The target is an energy transducer TonB family protein from Acetobacteraceae.

Target sequence: VAAGPAAPQAAPARPAAPPASYVSRLSSALERAKRYPTAARLRRQEGTGVLTFSMRGDGTVTGWRLVRGTGHAELDEEILAMIQRASPLPAPPPEMGDPVTLTVPVRFSVR

Starting binder: NKNFPKSLTIDFKGWYDPKFGEKFKKIFSKIYEALYDGDEKELEKLYDEFVKLFDEYMDYKNQ

Structure prediction before any mutation:
């Protein structure tokens, strides 16, 4: 029997929408950490990436991965810097578990 | 140079949008299933779909 795929990223199989109140608090915290890199903005680099990150129940970010890039290295680097600057995030409600893993889109636009 | 400042934007309010909310919940559920199954090919496809849906939502919301 061939060895199965080594997939250490087996996440809980529960599809969950974060509560709306938590989404608002999370968005505000990330907005405070947000920056559009000056060089990228001047070059009109735009795109949407998909970031997966994990945090503890106290909001401390413990891991992150850009699972889909924006198409531009400077924007991708900013997403990874942004999530680190934002830690600690608002504590997730207990029903989301501990640790919590979220997947969020991140968009840069010059318009 | 503040006439149109651009920033990194994370906006999950689309989950509760009456037009887009169910679409977001559906694709997010599929992503979590694919993560659990370790199905990387399906994940790549779903992330592309997620970006397209999010871009549609952002364009709709800004109009």
């Amino acid at each position: 029997v061939a060895a199965g795929p080594a997939a250490p990223q087996a996440a809980p199989a529960r599809p969950a929408a974060p509560p709306a109140s938590y989404v608002s608090r999370l968005s505000s915290a990330l907005e405070r950490a947000k920056r559009y890199p000056t060089a990228a903005r001047l070059r009109r680099q735009e795109g949407t990436g998909v970031l997966t990150f994990s945090m503890r129940g106290d909001g401390t970010v413990t891991g992150w991965r850009l699972v889909r890039g924006t198409g531009h290295a400077e924007l991708d680097e900013e997403i990874l810097a942004m999530i680190q600057r934002a830690s600690p995030l608002p504590a997730p409600p207990p029903e989301m578990g501990d640790p919590v893993t979220l997947t969020v889109p991140v968009r840069f636009s010059v318009r | 140079n503040k006439n149109f400042p651009k920033s990194l934007t994370i906006d999950f309010k689309g989950w509760y949008d009456p037009k887009f909310g169910e679409k977001f919940k559906k694709i997010f559920s599929k992503i979590y299933e694919a993560l659990y199954d370790g199905d990387e090919k399906e994940l790549e496809k779903l992330y592309d779909e997620f970006v397209k849906l999010f871009d549609e939502y952002m364009d709709y919301k800004n109009q």

All structures and binding effects here are computed predictions, plausible but never measured.

## Step 1: position 13

The mutation is K to E at position 13, a binder loop residue that grazes target V23 and S24. Computed binding goes up, making this variant the baseline. E13 also brushes target S27, and the pose shifts, taking binder I10 and F12 off target V104. These contacts do not explain the gain.

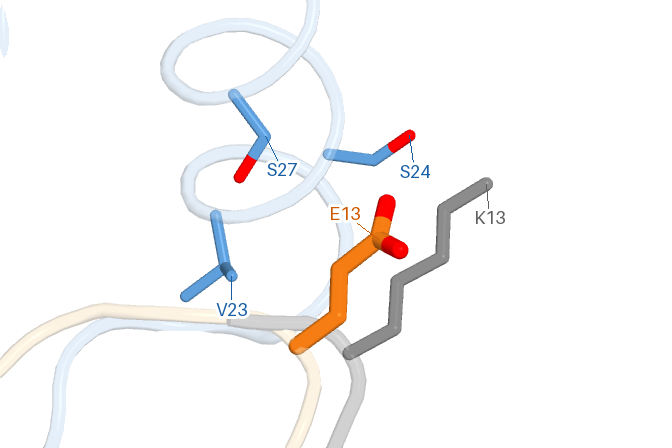
K to E at position 13 near target V23, S24 and S27, with the old side chain gray, the new orange and target residues blue. Throughout, dashed lines are the polar contacts of just the one model drawn; the text goes by what most predictions agree on, which may be fewer bonds.

## Step 2: positions 6, 32 and 58

This step combines K to T at position 6, Y to I at 32 and M to R at 58. K6 has no stable contact, Y32 hydrogen-bonds to the target's A13 backbone and lies against R14 and P15, and M58 rests on target R107. The predicted effect is negative. I32 keeps only P15, and R58 puts positive charge beside R107; either could be responsible.

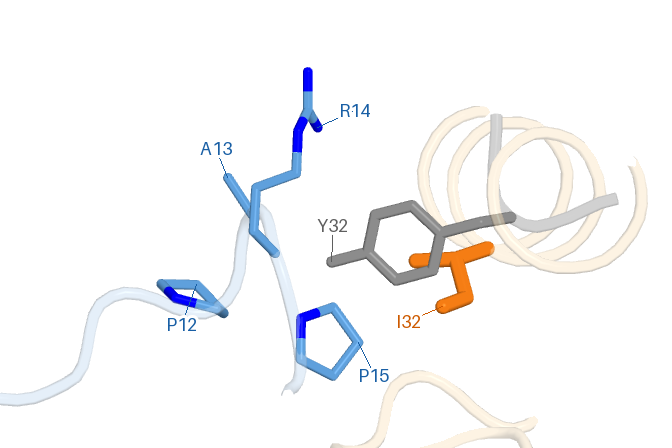
Y to I at position 32, beside target P12 through P15.

## Step 3: positions 51 and 55

The second helix receives V to D at position 51 and D to E at 55. V51 sits against target T48 and R68, while D55 hydrogen-bonds to T48 and forms a salt bridge with target R107. Computed binding drops sharply. No reliable pose emerges, so contacts cannot identify the cause.

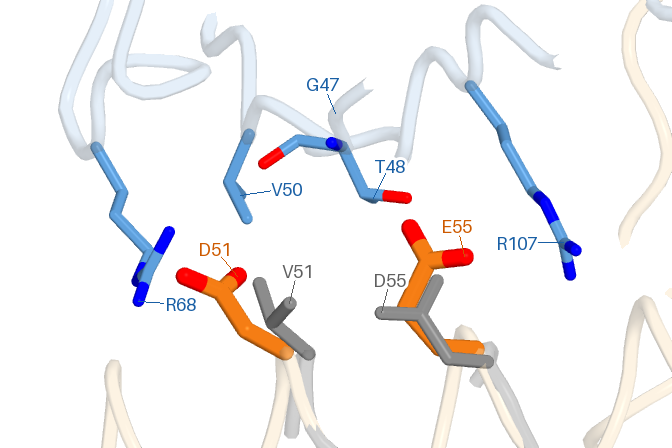
V to D at position 51 and D to E at 55, overlaid on the baseline pose near target T48, R68 and R107.

## Step 4: positions 9 and 11

The mutations are T to S at position 9, in the binder's strand, and D to T at 11, just beyond it. Both original residues touch target P18 and pair with the target strand's backbone; D11 also meets target V23, L26 and L102. The modelled interaction gets stronger, and both mutations are kept. Backbone pairing persists, and T11 retains P18 and L102. Removing a charge from nonpolar surroundings may help, though neither mutation is isolated.

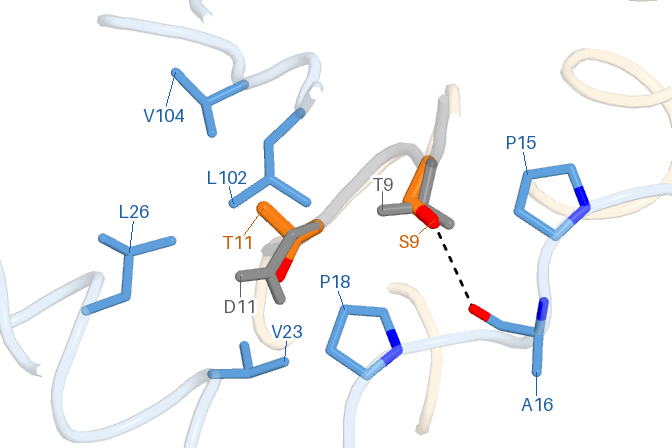
T to S at position 9 and D to T at 11, near target P18, V23, L26 and L102.

## Step 5: position 51

V to K at position 51 replaces the valine lying against target T48 and R68. The variant is far inferior by the score. In a different pose, K51 touches target T48 and V50 and hydrogen-bonds to the T48 backbone. A long, positive side chain probably fits poorly beside R68.

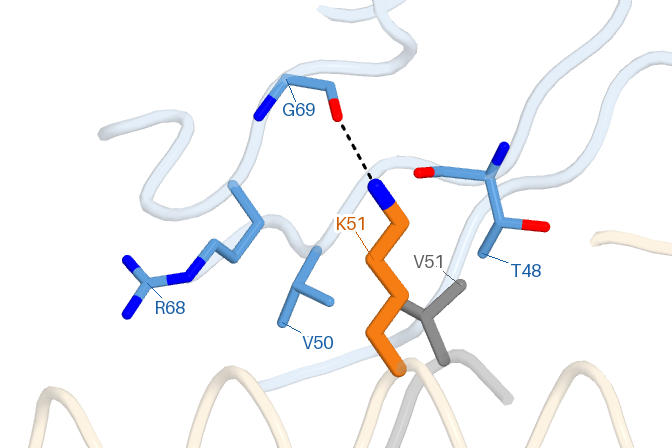
V to K at position 51, near target T48, V50 and R68.

## Step 6: positions 9 and 54

S to T at position 9 accompanies F to Y at 54. S9 touches target P18 and pairs with T101 and T103; F54, in the second helix, contacts target T48, P105 and R107. Computed binding is essentially unchanged, so the baseline stays. Y54 preserves those contacts, while T9 gains target L102 but loses the T101 pairing. Binder F4 gains packing too, so gains and losses may cancel.

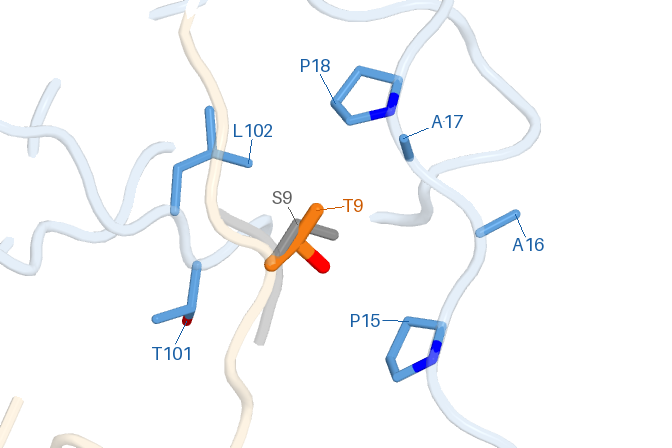
S to T at position 9, near target P18, T101 and L102.

## Step 7: positions 7, 13 and 55

The binder takes S to D at position 7, E to D at 13 and D to G at 55. S7 hydrogen-bonds to the target backbone at P99 and T101, E13 to target S24, and D55 to target T48 and R107. The predicted effect is strongly negative. D7 keeps only T101, D13 merely grazes target V23, and G55 has no lasting contact. Glycine removes the R107 salt bridge and may loosen the helix, but its share is uncertain.

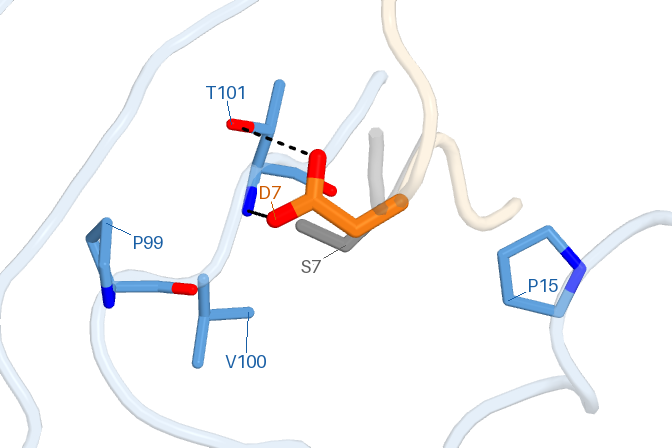
S to D at position 7, near target P99, V100 and T101.

## Step 8: positions 33 and 54

E to Q at position 33 joins F to Y at 54. E33, in the first helix, has no stable partner; F54 meets target T48, P105 and R107. Superior by the score, this variant becomes the baseline. Q33 hydrogen-bonds to the target backbone at Q9 and A11 and touches A10. Y54 keeps the same contacts, making Q33 the likelier contributor, although it is untested alone.

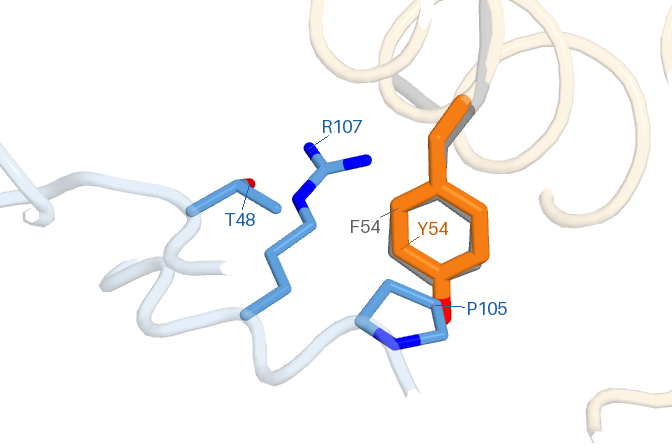
F to Y at position 54, near target T48, P105 and R107.

## Step 9: position 36

Y to I at position 36 replaces a first-helix ring lying along target Q9 through P12. Computed binding goes down. I36 reaches only P12, and binder S9 loses its pairing with target T101. Isoleucine seems too small to cover this extended loop.

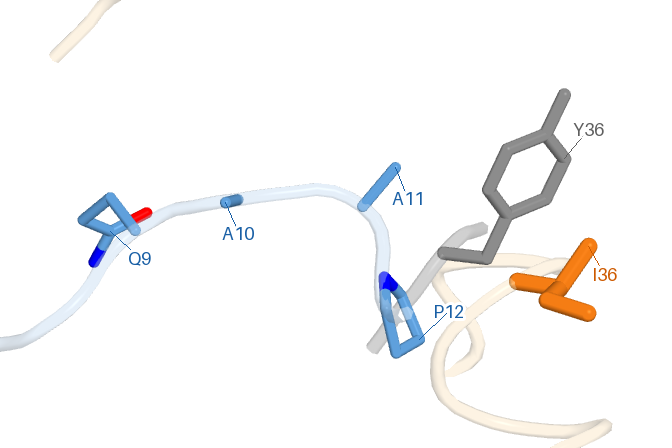
Y to I at position 36, beside target Q9 through P12.

## Step 10: positions 9 and 32

This step pairs S to K at position 9 with Y to E at 32. Binder S9 hydrogen-bonds to the target backbone at A16, T101 and T103; Y32 covers target A11 and A13 through P15. The modelled interaction gets much weaker. Of those bonds, K9 keeps only T103, and E32 has no stable contact. Binder F28 and S29 also release target R14, suggesting a looser hold on both loop and strand.

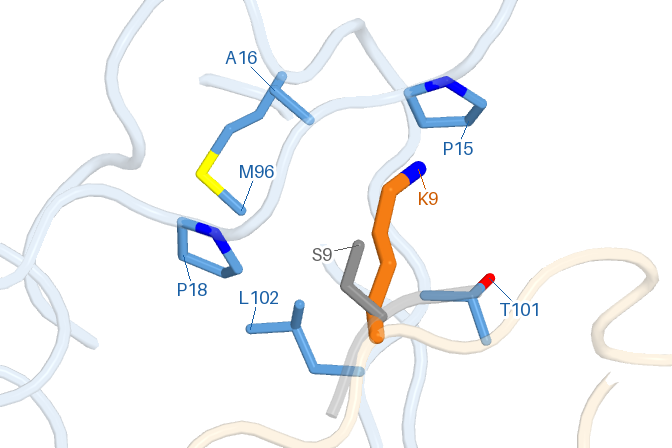
S to K at position 9, near target P15, A16, T101 and L102.

## Step 11: position 51

V to D at position 51, now alone, replaces the valine contacting target T48 and R68. Computed binding falls steeply, and the binder cannot be placed reliably. Since lysine also fares badly, this site probably needs nonpolar packing rather than either charge.

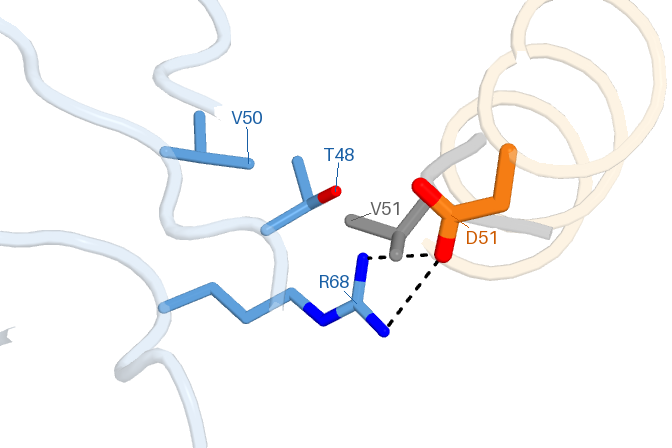
V to D at position 51, near target T48, V50 and R68.

## Step 12: positions 10, 51 and 54

The mutations are I to N at position 10, V to W at 51 and Y to E at 54. I10 skims target P18 and T103, V51 meets target T48 and R68, and Y54 covers target T48, P105 and R107. The result is far inferior by the score, with no dependable pose. Crowding at 51 or losing the ring at 54 could contribute, but the effects cannot be separated.

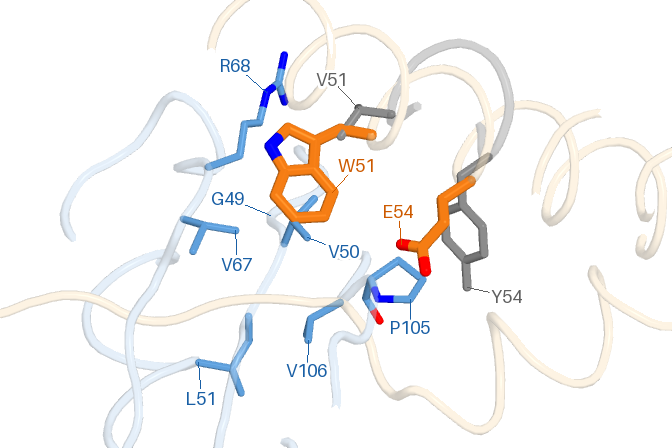
V to W at position 51 and Y to E at 54, overlaid on the baseline pose near target V50, R68 and P105.

## Step 13: positions 7, 11 and 12

The loops flanking the binder's strand receive S to N at position 7, T to A at 11 and F to D at 12. S7 hydrogen-bonds to target P99 and T101, T11 touches target V23 and L26 and pairs with T103, and F12 rests on target P105. The predicted effect is positive, and all three carry forward. Binder A11 keeps the T103 pairing and D12 keeps P105. N7 now pairs backbone to backbone with T101, to which binder K6 also hydrogen-bonds. Longer strand pairing may explain the gain.

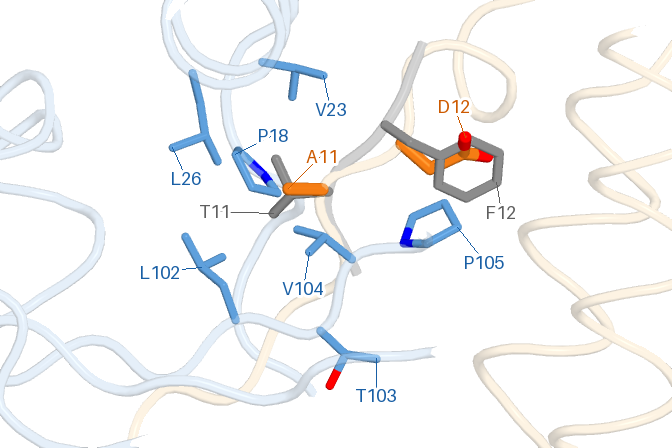
T to A at position 11 and F to D at 12, near target V23, L26, T103 and P105.

## Step 14: positions 5, 16 and 50

Here P to Q at position 5 comes with Y to R at 16 and F to H at 50. P5 touches target T101, Y16 hydrogen-bonds to the target's P18 backbone and covers P19 and A20, and F50 lies against target V50 and P105. The modelled interaction weakens greatly, leaving no trustworthy pose. More polar side chains may suit these largely nonpolar surfaces poorly.

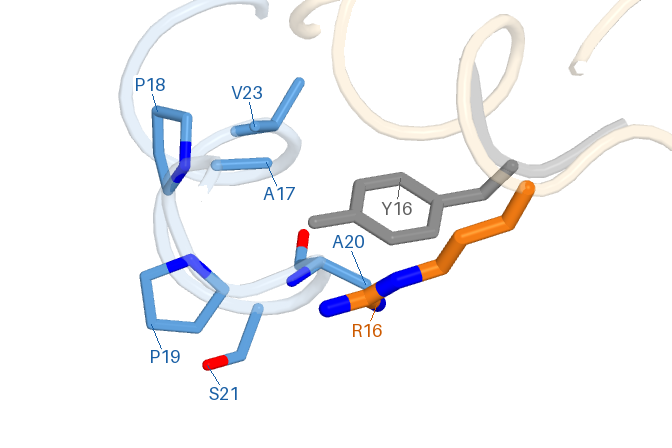
Y to R at position 16, overlaid on the baseline pose near target P18, P19 and A20.

## Step 15: positions 11 and 33

A to N at position 11 is combined with Q to K at 33. Binder A11 pairs with target T103, and Q33 hydrogen-bonds to the target's A11 backbone. Computed binding declines. N11 keeps its pairing and adds target V23, but K33 loses contact, and binder K6 and N7 lose backbone bonds to target T101. Either loss could matter.

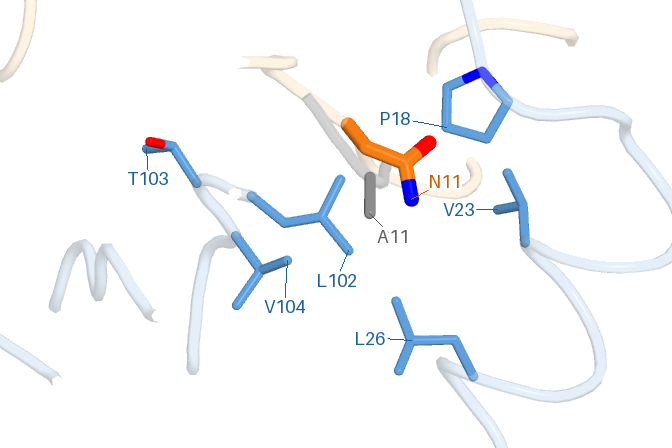
A to N at position 11, near target V23, L102 and T103.

## Step 16: positions 9 and 47

The binder takes S to I at position 9 and Y to W at 47. S9 touches target P18 and pairs with T101 and T103; Y47, in the second helix, contacts target V50, V67 and R68. The predicted effect is large and negative. I9 adds target P15 and L102, and W47 adds T103, yet backbone hydrogen bonds from binder K6 and D55 disappear. The extra bulk may disturb the surrounding fit.

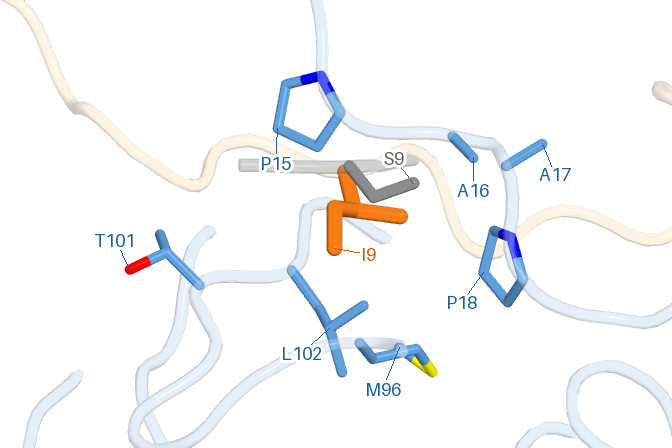
S to I at position 9, near target P15, P18 and L102.

## Step 17: position 10

I to M at position 10 alters a strand residue in faint contact with target P18 and T103. Computed binding holds about level, and the baseline is retained. M10 is equally peripheral, which may explain the tolerance.

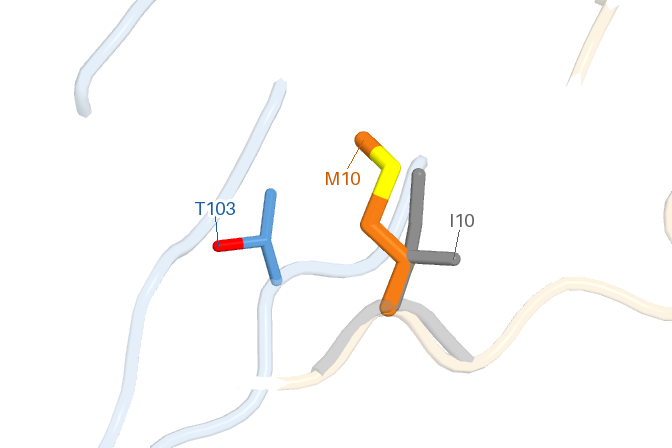
I to M at position 10, beside target T103.

## What the predictions favor

The best design comes from step 13 and is far superior to the start by the score, with a confidently predicted interface. Its new residues are N7, S9, A11, D12, E13, Q33 and Y54.

Final binder: NKNFPKNLSIADEGWYDPKFGEKFKKIFSKIYQALYDGDEKELEKLYDEFVKLYDEYMDYKNQ

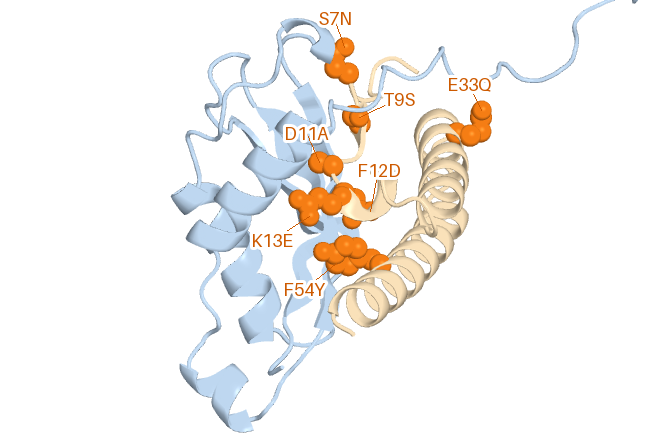
The final complex, with the target pale blue, the binder pale orange and side chains differing from the start as orange spheres.

The predictions favor backbone pairing from binder positions 7, 9 and 11 to target T101 and T103, with small side chains at 9 and 11. Along the target's alanine- and proline-rich loop, they favor broad aromatics at binder positions 16, 32 and 36, and a neutral hydrogen-bonding residue at 33.

On the second helix, the favored design sets aromatics at 47, 50 and 54 around a compact, nonpolar V51, against target T48, V50, R68 and P105. Acidic binder D48, D55 and D59 complement target R68 and R107.

The clearest things to avoid, each shown by single mutations, are a charge at 51 and shrinking Y36 to isoleucine. Combined mutations suggest, less firmly, avoiding bulk at 9, loss of the ring at 32, glycine at 55 and positive charge beside target R107.